Interface variants of a nanobody against a Sphingobacteriaceae response regulatory domain

The target is a response regulatory domain-containing protein from Sphingobacteriaceae.

Target sequence: MANFRINMLVIDDDDINIFIIKKVIEKTGYEVDMISKSNGQLAVDYLSSIANNVEIFPHIILVDINMPVLNGWEFLEVYEKLNIQRQKVFLYMLSSSVYEYDIEKAKGFKAVDGFISKPLTIERLKELLQVVTP

Starting nanobody (VHH), numbered sequentially along the chain: QWQLVESGGGLVQAGGSLRLSCTASGFGHIIDEMGWYRQTAGNEREWVALINKGGPAPYADSVKGRFTISRDNAKNTVYLQMNSLKPEDTAVYYCTAQTPIVPGFFEFYWGQGTPVTVSS

Predicted complex (target, then binder):
């Protein structure tokens, strides 16, 4: 049976967090193709290389705030200027804390649809996956 | 489906006043926080004023004393009274709403924007 497959990009330099997200995805029952990039520059390069490929372009991008080599905020600045979205992409900032300043700063970027506290629990992930599923 | 509908924008001379309003519908619950951001050409959206159940948050320094935010919970509507307008206030003003989907997961909602032009 053909199910809607979700393309997910996770931009986070923490291998433990990537592992946790992958394990939680497995528990949701959703069909998710997850790609991870360990910094913003690698993510920009990847997205640019697949800009014309609707079949693999992400439906969801999760962006950690703190990363080496183009942090989450710097990634957003570049991403918005690239203007490479050919379909709706749901983008969420990830943070270990819920500082009001970080939430308000995230709202300054048109590309950002929301904010998620780490860890990405099964409850949070299921809600996120429902957002992108028709 | 949810909607945020802004109104009240337009052209006004410096020193004048405008009142923006934004009505939220289709959310199915009381929204935790509503407010206004604005964007000038070539710049990021900047906060202007936010209001939640406990009252207004601090205003942006650039509008303090001139702008007043208020909320009518019965109508799920937020207002921005803009007095003593300056050409620097020229921007597209966006209504925003913020509410948790579940604990630790916040969705941002935006109106389509209402242009405000302040002529000198």
């Amino acid at each position: 049976m053909a199910n809607f497959r979700i393309n997910m990009l996770v931009i986070d330099d923490d291998d433990i967090n990537i592992f946790i997200i992958k394990k939680v995805i497995e528990k949701t029952g959703y069909e998710v193709d997850m790609i991870s990039k360990s910094n913003g520059q690698l993510a920009v390069d990847y997205l640019s290389s697949i800009a014309n490929n609707v079949e693999i372009f992400p439906h969801i991008i999760l962006v950690d705030i703190n990363m080496p080599v183009l942090n989450g905020w710097e990634f957003l600045e570049v991403y918005e200027k690239l203007n490479i979205q050919r379909q709706k992409v749901f983008l969420y900032m990830l943070s270990s804390s819920v500082y009001e300043y970080d939430i308000e700063k995230a709202k300054g970027f048109k590309a950002v649809d929301g904010f998620i506290s780490k860890p990405l629990t099964i409850e949070r992930l299921k809600e996120l996956l429902q957002v992108v599923t028709p | 489906q949810w909607q945020l509908v802004e109104s009240g924008g337009g052209l006004v001379q410096a020193g004048g006043s405008l009142r923006l309003s934004c009505t939220a519908s289709g959310f199915g619950h009381i929204i935790d926080e509503m407010g206004w951001y604005r964007q000038t050409a070539g710049n990021e959206r900047e906060w202007v004023a936010l209001i939640n159940k406990g009252g207004p948050a601090p205003y942006a320094d650039s509008v303090k004393g001139r702008f007043t935010i208020s909320r009518d919970n019965a109508k799920n509507t937020v207002y921005l009274q803009m007095n003593s307008l300056k050409p620097e206030d020229t921007a597209v003003y966006y209504c925003t709403a913020q509410t948790p989907i579940v604990p630790g997961f916040f969705e941002f909602y935006w109106g389509q924007g209402t242009p405000v032009t302040v002529s000198s």

All structures and binding outcomes below come from computational prediction of the interface, not from measurement.

The first candidate carries G104V in CDR3, where the binder's Gly104 forms a main-chain hydrogen bond with target Ser117. Introduced into the starting design, the swap is a large setback for predicted binding. No reliable complex is modelled. The loop may need glycine's conformational freedom here, or lack room for a β-branched side chain. The starting design remains the parent, the best design so far and the basis of the next candidate.

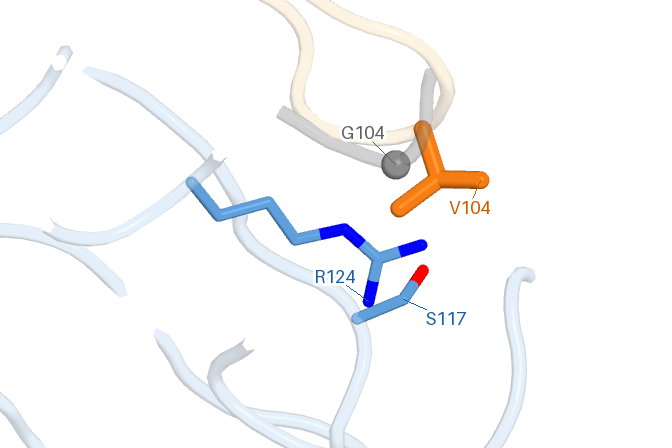
G104V laid onto the parent's pose near target Ser117 and Arg124, with the old side chain gray, the new one orange and target residues blue. Throughout, dashed lines are the polar contacts of just the one model drawn; only those that persist from model to model count as bonds in the text.

F108E replaces a CDR3 phenylalanine that lies against target Ile103, Ala106, Lys107 and the stretch from Val112 to Phe115, while its backbone pairs with that of Asp113. Introducing the swap sharply decreases predicted affinity. The candidate finds no convincing binding mode, probably because a carboxylate is costly to bury in a largely nonpolar pocket.

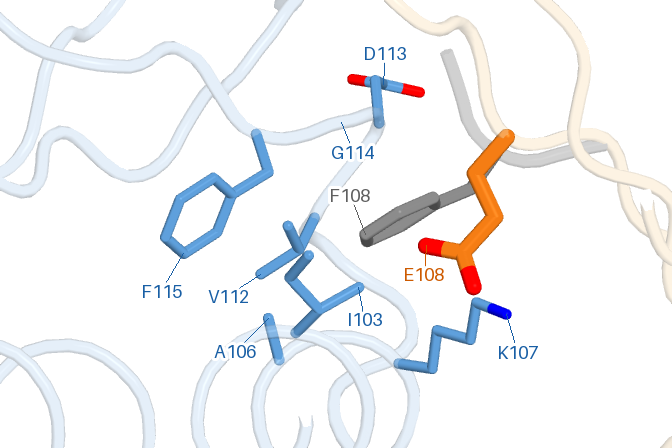
F108E laid onto the parent's pose among target Ile103, Ala106, Lys107 and Val112 to Phe115.

The next candidate combines L50V, at a CDR2 leucine resting on target Glu104, with F108R at the same pocket. The pair produces a large loss in predicted binding. The model cannot place the binder with confidence. A positive charge may suit the pocket no better than a negative one, although the effect of L50V is not separated.

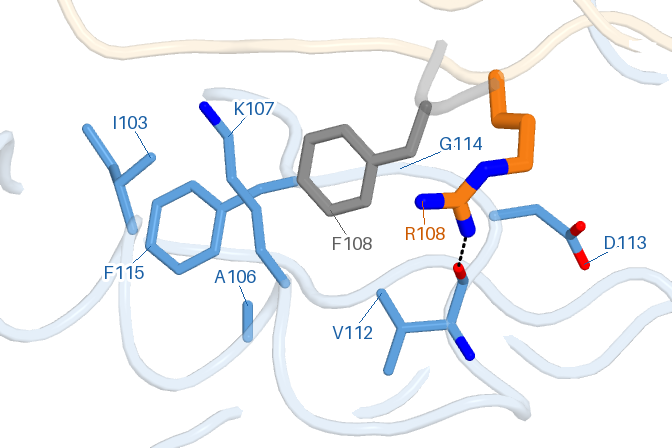
F108R with target Ile103, Ala106, Lys107 and Val112 to Phe115.

N52K changes a CDR2 residue with no stable target contact, and E107R changes a CDR3 glutamate that touches and hydrogen-bonds to target Tyr92. Together they are an improvement for predicted binding, and the candidate becomes the parent. Lys52 only grazes target Glu100, and Arg107 brushes target Phe90, Tyr92, Asp113, Gly114 and Val131. The binder's Gly104 gains a further hydrogen bond to target Ser117. With such light side-chain contacts, better charge matching near Glu100 and Asp113 is a plausible cause, but neither swap can be credited alone.

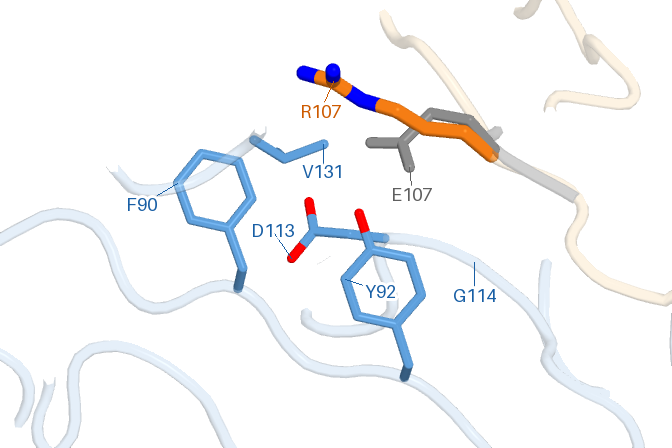
E107R with target Phe90, Tyr92, Asp113, Gly114 and Val131.

P58R replaces a CDR2 proline that has no lasting contact with the target. Introducing it increases predicted affinity, and it is carried forward. Arg58 forms salt bridges with target Glu100 and Glu104. These glutamates lie one helical turn apart, and the long, positively charged side chain appears well suited to reaching both.

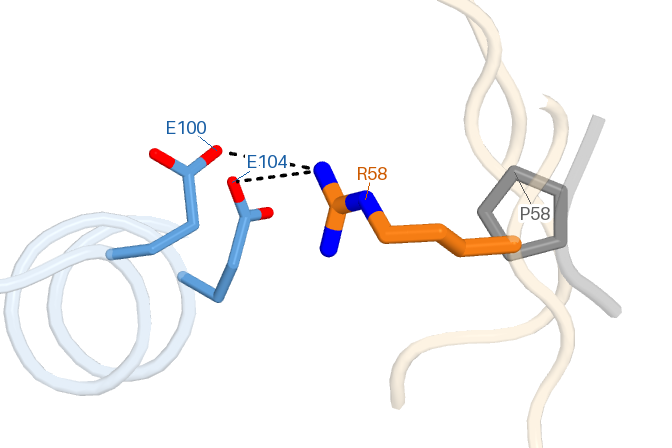
P58R with target Glu100 and Glu104.

G104L and F106W alter CDR3 residues whose backbones pair with target Ser117 and Phe115, respectively. Introduced into the parent, they produce a loss in computed binding. Both pairings survive, although the additional bond to Ser117 is gone. Leu104 now leans on target Ser117 and Arg124, and Trp106 on target Val98, Ile103 and Phe115. The added bulk may strain the loop more than the added contact repays, and either swap could be responsible.

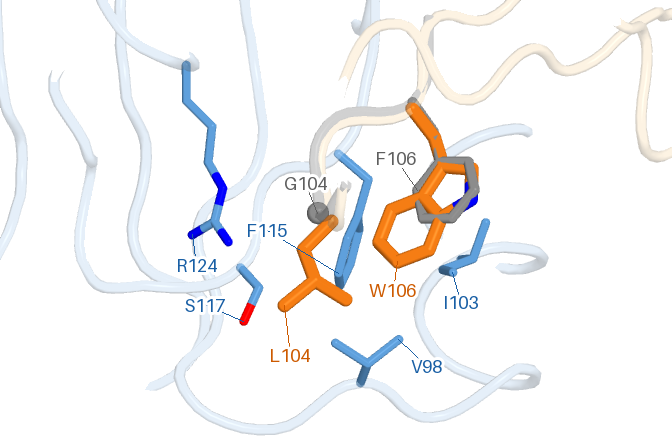
G104L and F106W with target Val98, Ile103, Phe115, Ser117 and Arg124.

K52N and R58N replace the basic CDR2 residues. In the current parent, Lys52 forms a salt bridge with target Glu100, and Arg58 with both Glu100 and Glu104. The double swap is a setback for predicted binding. Neither asparagine holds a target contact, and in CDR3 Gly104 loses its additional bond to target Ser117 while Phe105 parts from target Arg124. The result supports a role for charge pairing at this acidic patch.

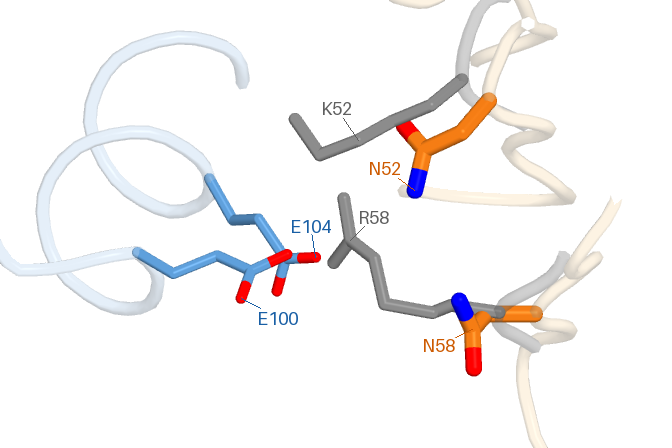
K52N and R58N with target Glu100 and Glu104.

T99V and P100L change adjacent CDR3 residues, neither of which steadily touches the target. Introducing them increases predicted affinity, and both pass into the new parent. Val99 and Leu100 also stay off the target, while the binder's Arg107 gains a hydrogen bond to target Tyr92 and Gly104 gives up its additional bond to target Ser117. These contacts do not clearly explain the gain, which may come from an altered loop shape.

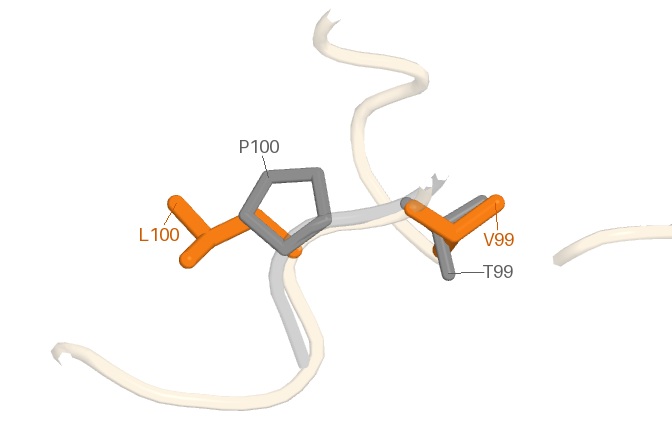
T99V and P100L, with no target residue close enough to be drawn.

F106L changes a residue whose only steady contact is its backbone pairing with target Phe115. The swap produces essentially no net change in predicted binding and is not kept. Leu106 preserves the pairing and contacts target Ile103, while the bond from binder Arg107 to target Tyr92 is lost. An aromatic ring seems dispensable here.

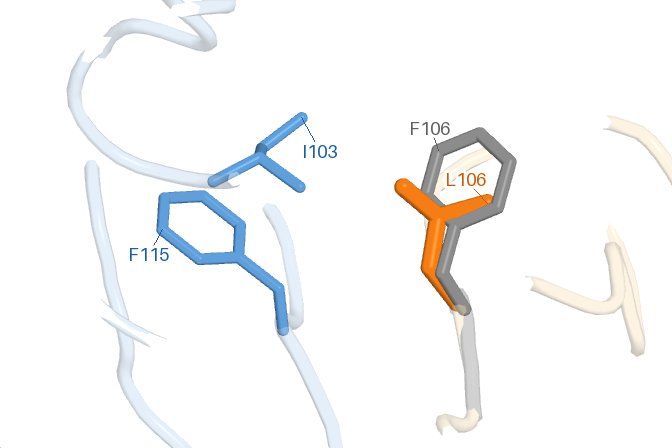
F106L with target Ile103 and Phe115.

Q98P and V102S both fall in CDR3. Gln98 lies along target Lys107 and hydrogen-bonds to it, and Val102 sits against target Glu123, Arg124 and Glu127. The combination is a severe setback for predicted binding. Pro98 touches Lys107 without the hydrogen bond, and Ser102 only skims Arg124 and Glu127. Farther away, binder Tyr37 and Leu50 lose contacts with target Glu104, and Arg58 loses its bridge to target Glu100. Proline's rigid backbone, the loss of valine's nonpolar surface, or both may unsettle the binder's seating.

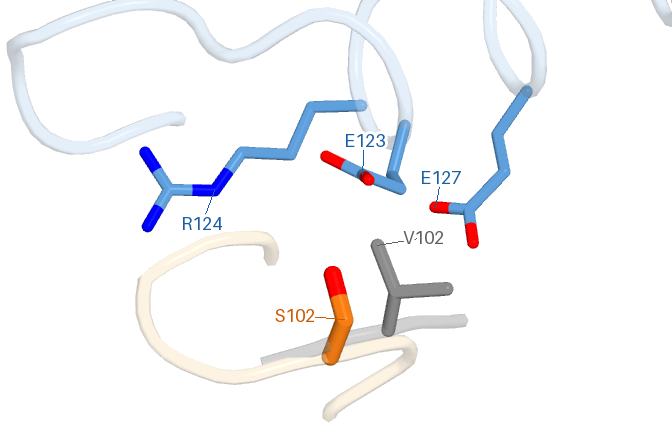
V102S with target Glu123, Arg124 and Glu127.

F105W enlarges a CDR3 ring lodged among target Tyr92, Ile116, Arg124, Glu127 and Leu128. Introducing it decreases modelled affinity. Trp105 keeps these neighbours except Arg124, and binder Arg107 loses its bond to target Tyr92. New contacts from Gly104 to target Ser117 and from Phe106 to target Ile103 do not compensate. This groove between strand and helix probably fits a phenyl ring better than an indole.

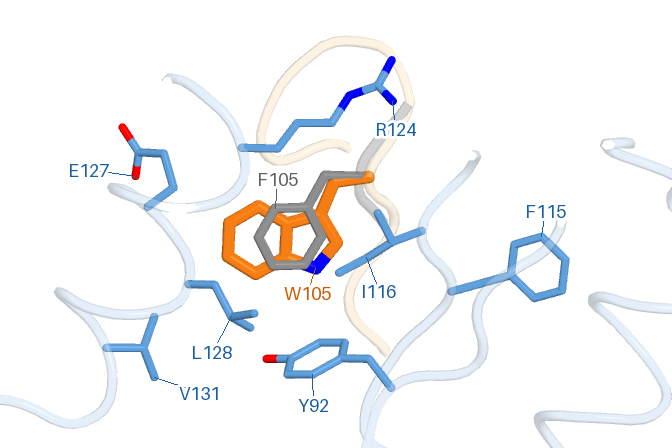
F105W with target Tyr92, Ile116, Arg124, Glu127, Leu128 and nearby residues.

G104A adds a methyl group where the binder pairs with target Ser117, and F108D replaces the ring held between target Ile103, Lys107 and Phe115. Introduced into the parent, they produce a large loss in predicted binding. No dependable pose emerges. By analogy with F108E, the aspartate could suffice to explain this, so little can be inferred about the alanine.

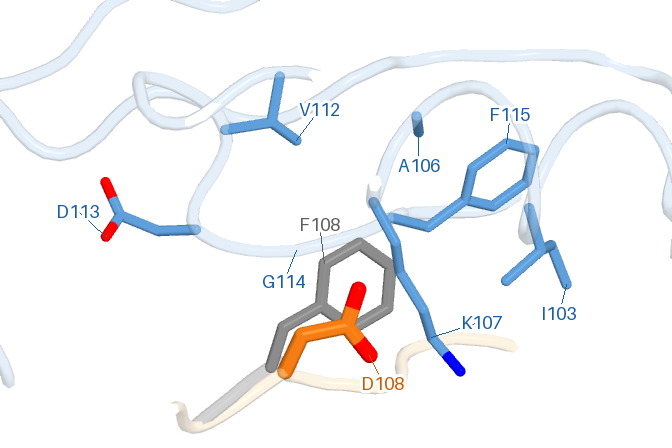
F108D laid onto the parent's pose among target Ile103, Ala106, Lys107 and Val112 to Phe115.

F106L is next paired with R107Y. In the parent, Phe106 bonds to the backbone of target Phe115, while Arg107 hydrogen-bonds to target Tyr92 and rests against it and Val131. The pair is a roughly neutral change for predicted binding, and the parent is retained. Leu106 keeps the backbone bond and again reaches target Ile103, and Tyr107 lies against target Phe90, Tyr92 and Asp113. Framework Arg45 gains a backbone bond to target Gly108, while Gln98 and Phe108 lose packing against target Lys107 and Ala106, respectively. Since F106L alone is also neutral, position 107 appears not to require a positive charge.

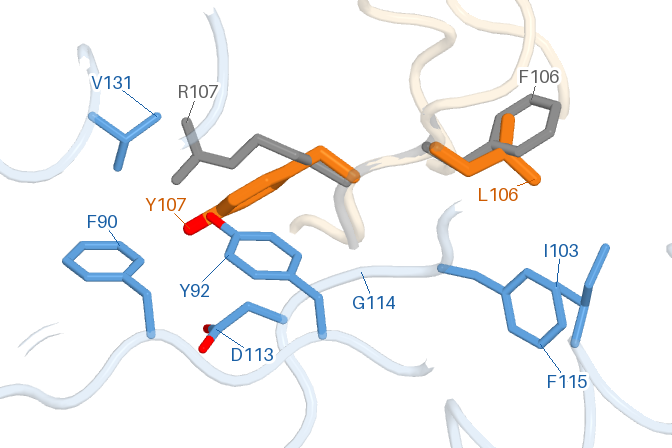
F106L and R107Y with target Phe90, Tyr92, Ile103, Asp113, Phe115 and nearby residues.

F106G removes the side chain from the residue paired with target Phe115. Introducing it decreases predicted affinity. The backbone bond persists, but binder Gln98 shifts its packing from target Lys107 to Phe115, Phe105 loses target Arg124, and framework Glu44 comes near the like-charged target Glu80. As leucine is tolerated, a side chain here probably helps hold the extended conformation, which glycine would loosen.

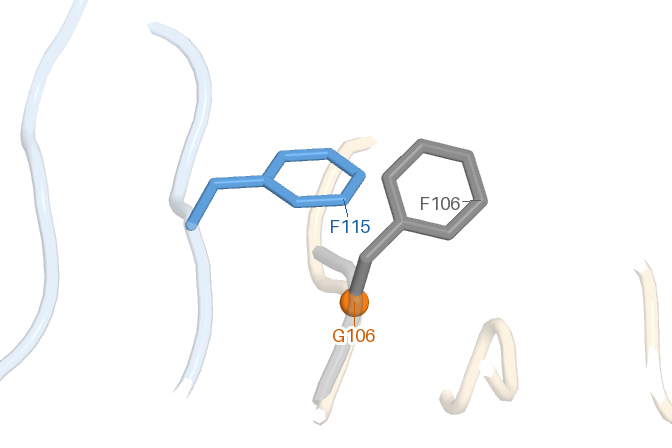
F106G with target Phe115.

Q98H replaces the glutamine hydrogen-bonded to target Lys107, and G104A replaces the glycine paired with target Ser117. Together they produce a steep loss in computed binding. His98 touches Lys107 without a hydrogen bond, while Ala104 keeps the backbone pairing. Binder Leu50 loses target Glu104 and Lys52 loses its bridge to target Glu100. Binder Tyr37 gains a hydrogen bond to Glu104, but Glu33 also approaches that like charge. The missing glutamine bond or a constraint on the loop from alanine could each contribute.

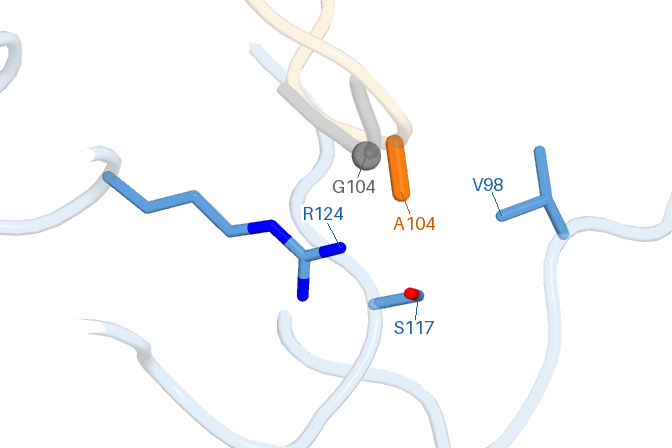
G104A with target Val98, Ser117 and Arg124.

G104M and F108D change the glycine beside target Ser117 and the phenylalanine in the pocket around target Ile103 and Phe115. Introduced into this binder, they are a major setback for predicted binding. The modelled complex is too uncertain for contacts to be assigned. Charge in the pocket is again a likely cause, with an unknown contribution from methionine.

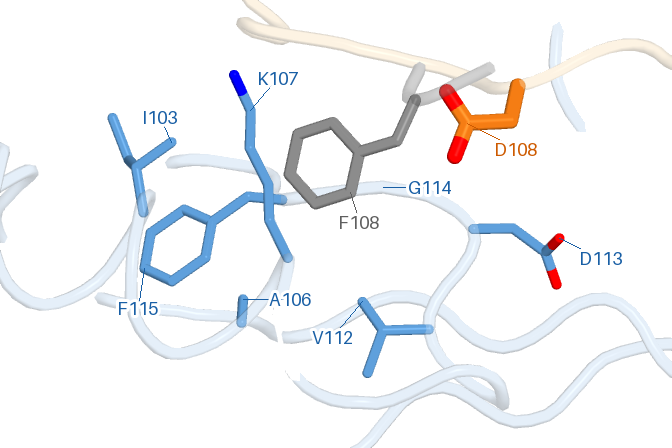
F108D with target Ile103, Ala106, Lys107 and Val112 to Phe115.

R107W replaces the arginine that contacts target Tyr92 and Val131. Introducing it decreases predicted affinity. Trp107 keeps both contacts, including a hydrogen bond to Tyr92, and adds target Phe90. Elsewhere, binder Tyr37 meets target Gly108, Gly104 regains its additional bond to target Ser117, and Glu44 nears target Glu80. The contacts offer no clear explanation. Because tyrosine appears tolerated, the bulk of the indole is a likelier cause than the lost charge.

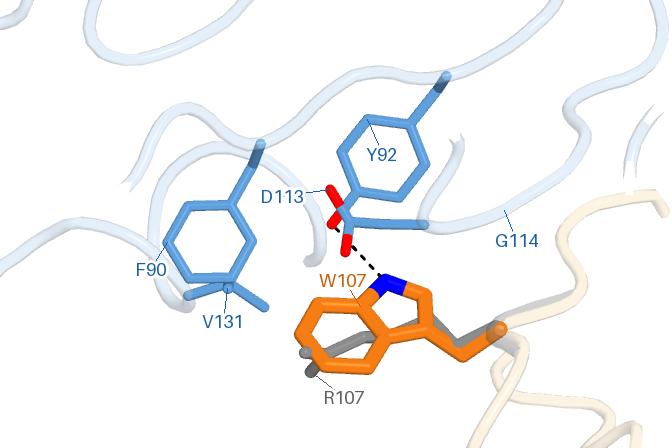
R107W with target Phe90, Tyr92, Asp113, Gly114 and Val131.

F108E is now made in the current parent, where Phe108 still contacts target Ile103, Ala106, Lys107 and Val112 to Phe115. It produces a large loss in predicted binding. As in the starting background, no credible complex forms in the model, suggesting that the added CDR2 salt bridges cannot make up for a charge in this pocket.

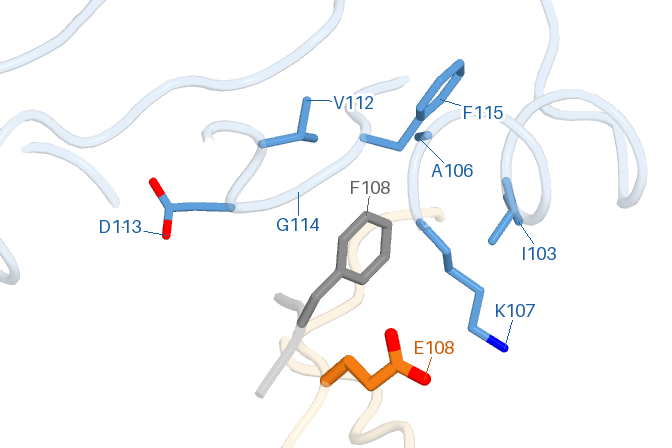
F108E with target Ile103, Ala106, Lys107 and Val112 to Phe115.

The best design of the series carries N52K, P58R, T99V, P100L and E107R. Its predicted binding is far better than that of the starting design, and its interface is modelled with confidence.

Final sequence: QWQLVESGGGLVQAGGSLRLSCTASGFGHIIDEMGWYRQTAGNEREWVALIKKGGPARYADSVKGRFTISRDNAKNTVYLQMNSLKPEDTAVYYCTAQVLIVPGFFRFYWGQGTPVTVSS

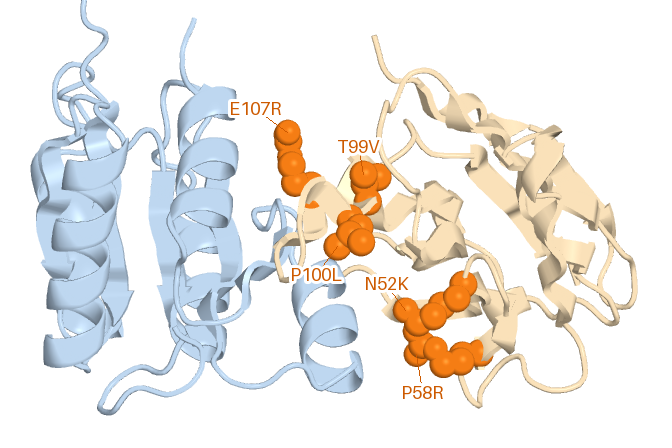
The whole final complex, with the target pale blue, the binder pale orange and side chains that differ from the start as orange spheres.

Against this target, the predictions favor a CDR3 whose backbone at positions 104, 106 and 108 pairs with target Ser117, Phe115 and Asp113. They favor phenylalanine at binder position 108, in the pocket by target Ile103 and Phe115, and at position 105, in the groove by target Tyr92 and Leu128. Glycine is preferred at binder position 104, phenylalanine or leucine serves at 106, and arginine serves at 107, as does tyrosine alongside Leu106. Binder Gln98, bonded to target Lys107, and Val102, against the helix bearing target Arg124, seem worth keeping, although each is changed only together with another residue. The same caveat applies to binder Val99 and Leu100, whose benefit appears indirect.

In CDR2, the predictions favor positive charge facing target Glu100 and Glu104, most clearly Arg58 and possibly Lys52. They disfavor charge at binder position 108, glycine at 106 and tryptophan at 105 or 107. Every candidate with a side chain at binder position 104 also ranks lower, though only valine is tested alone. A larger residue that touches more of the target does not necessarily improve predicted binding.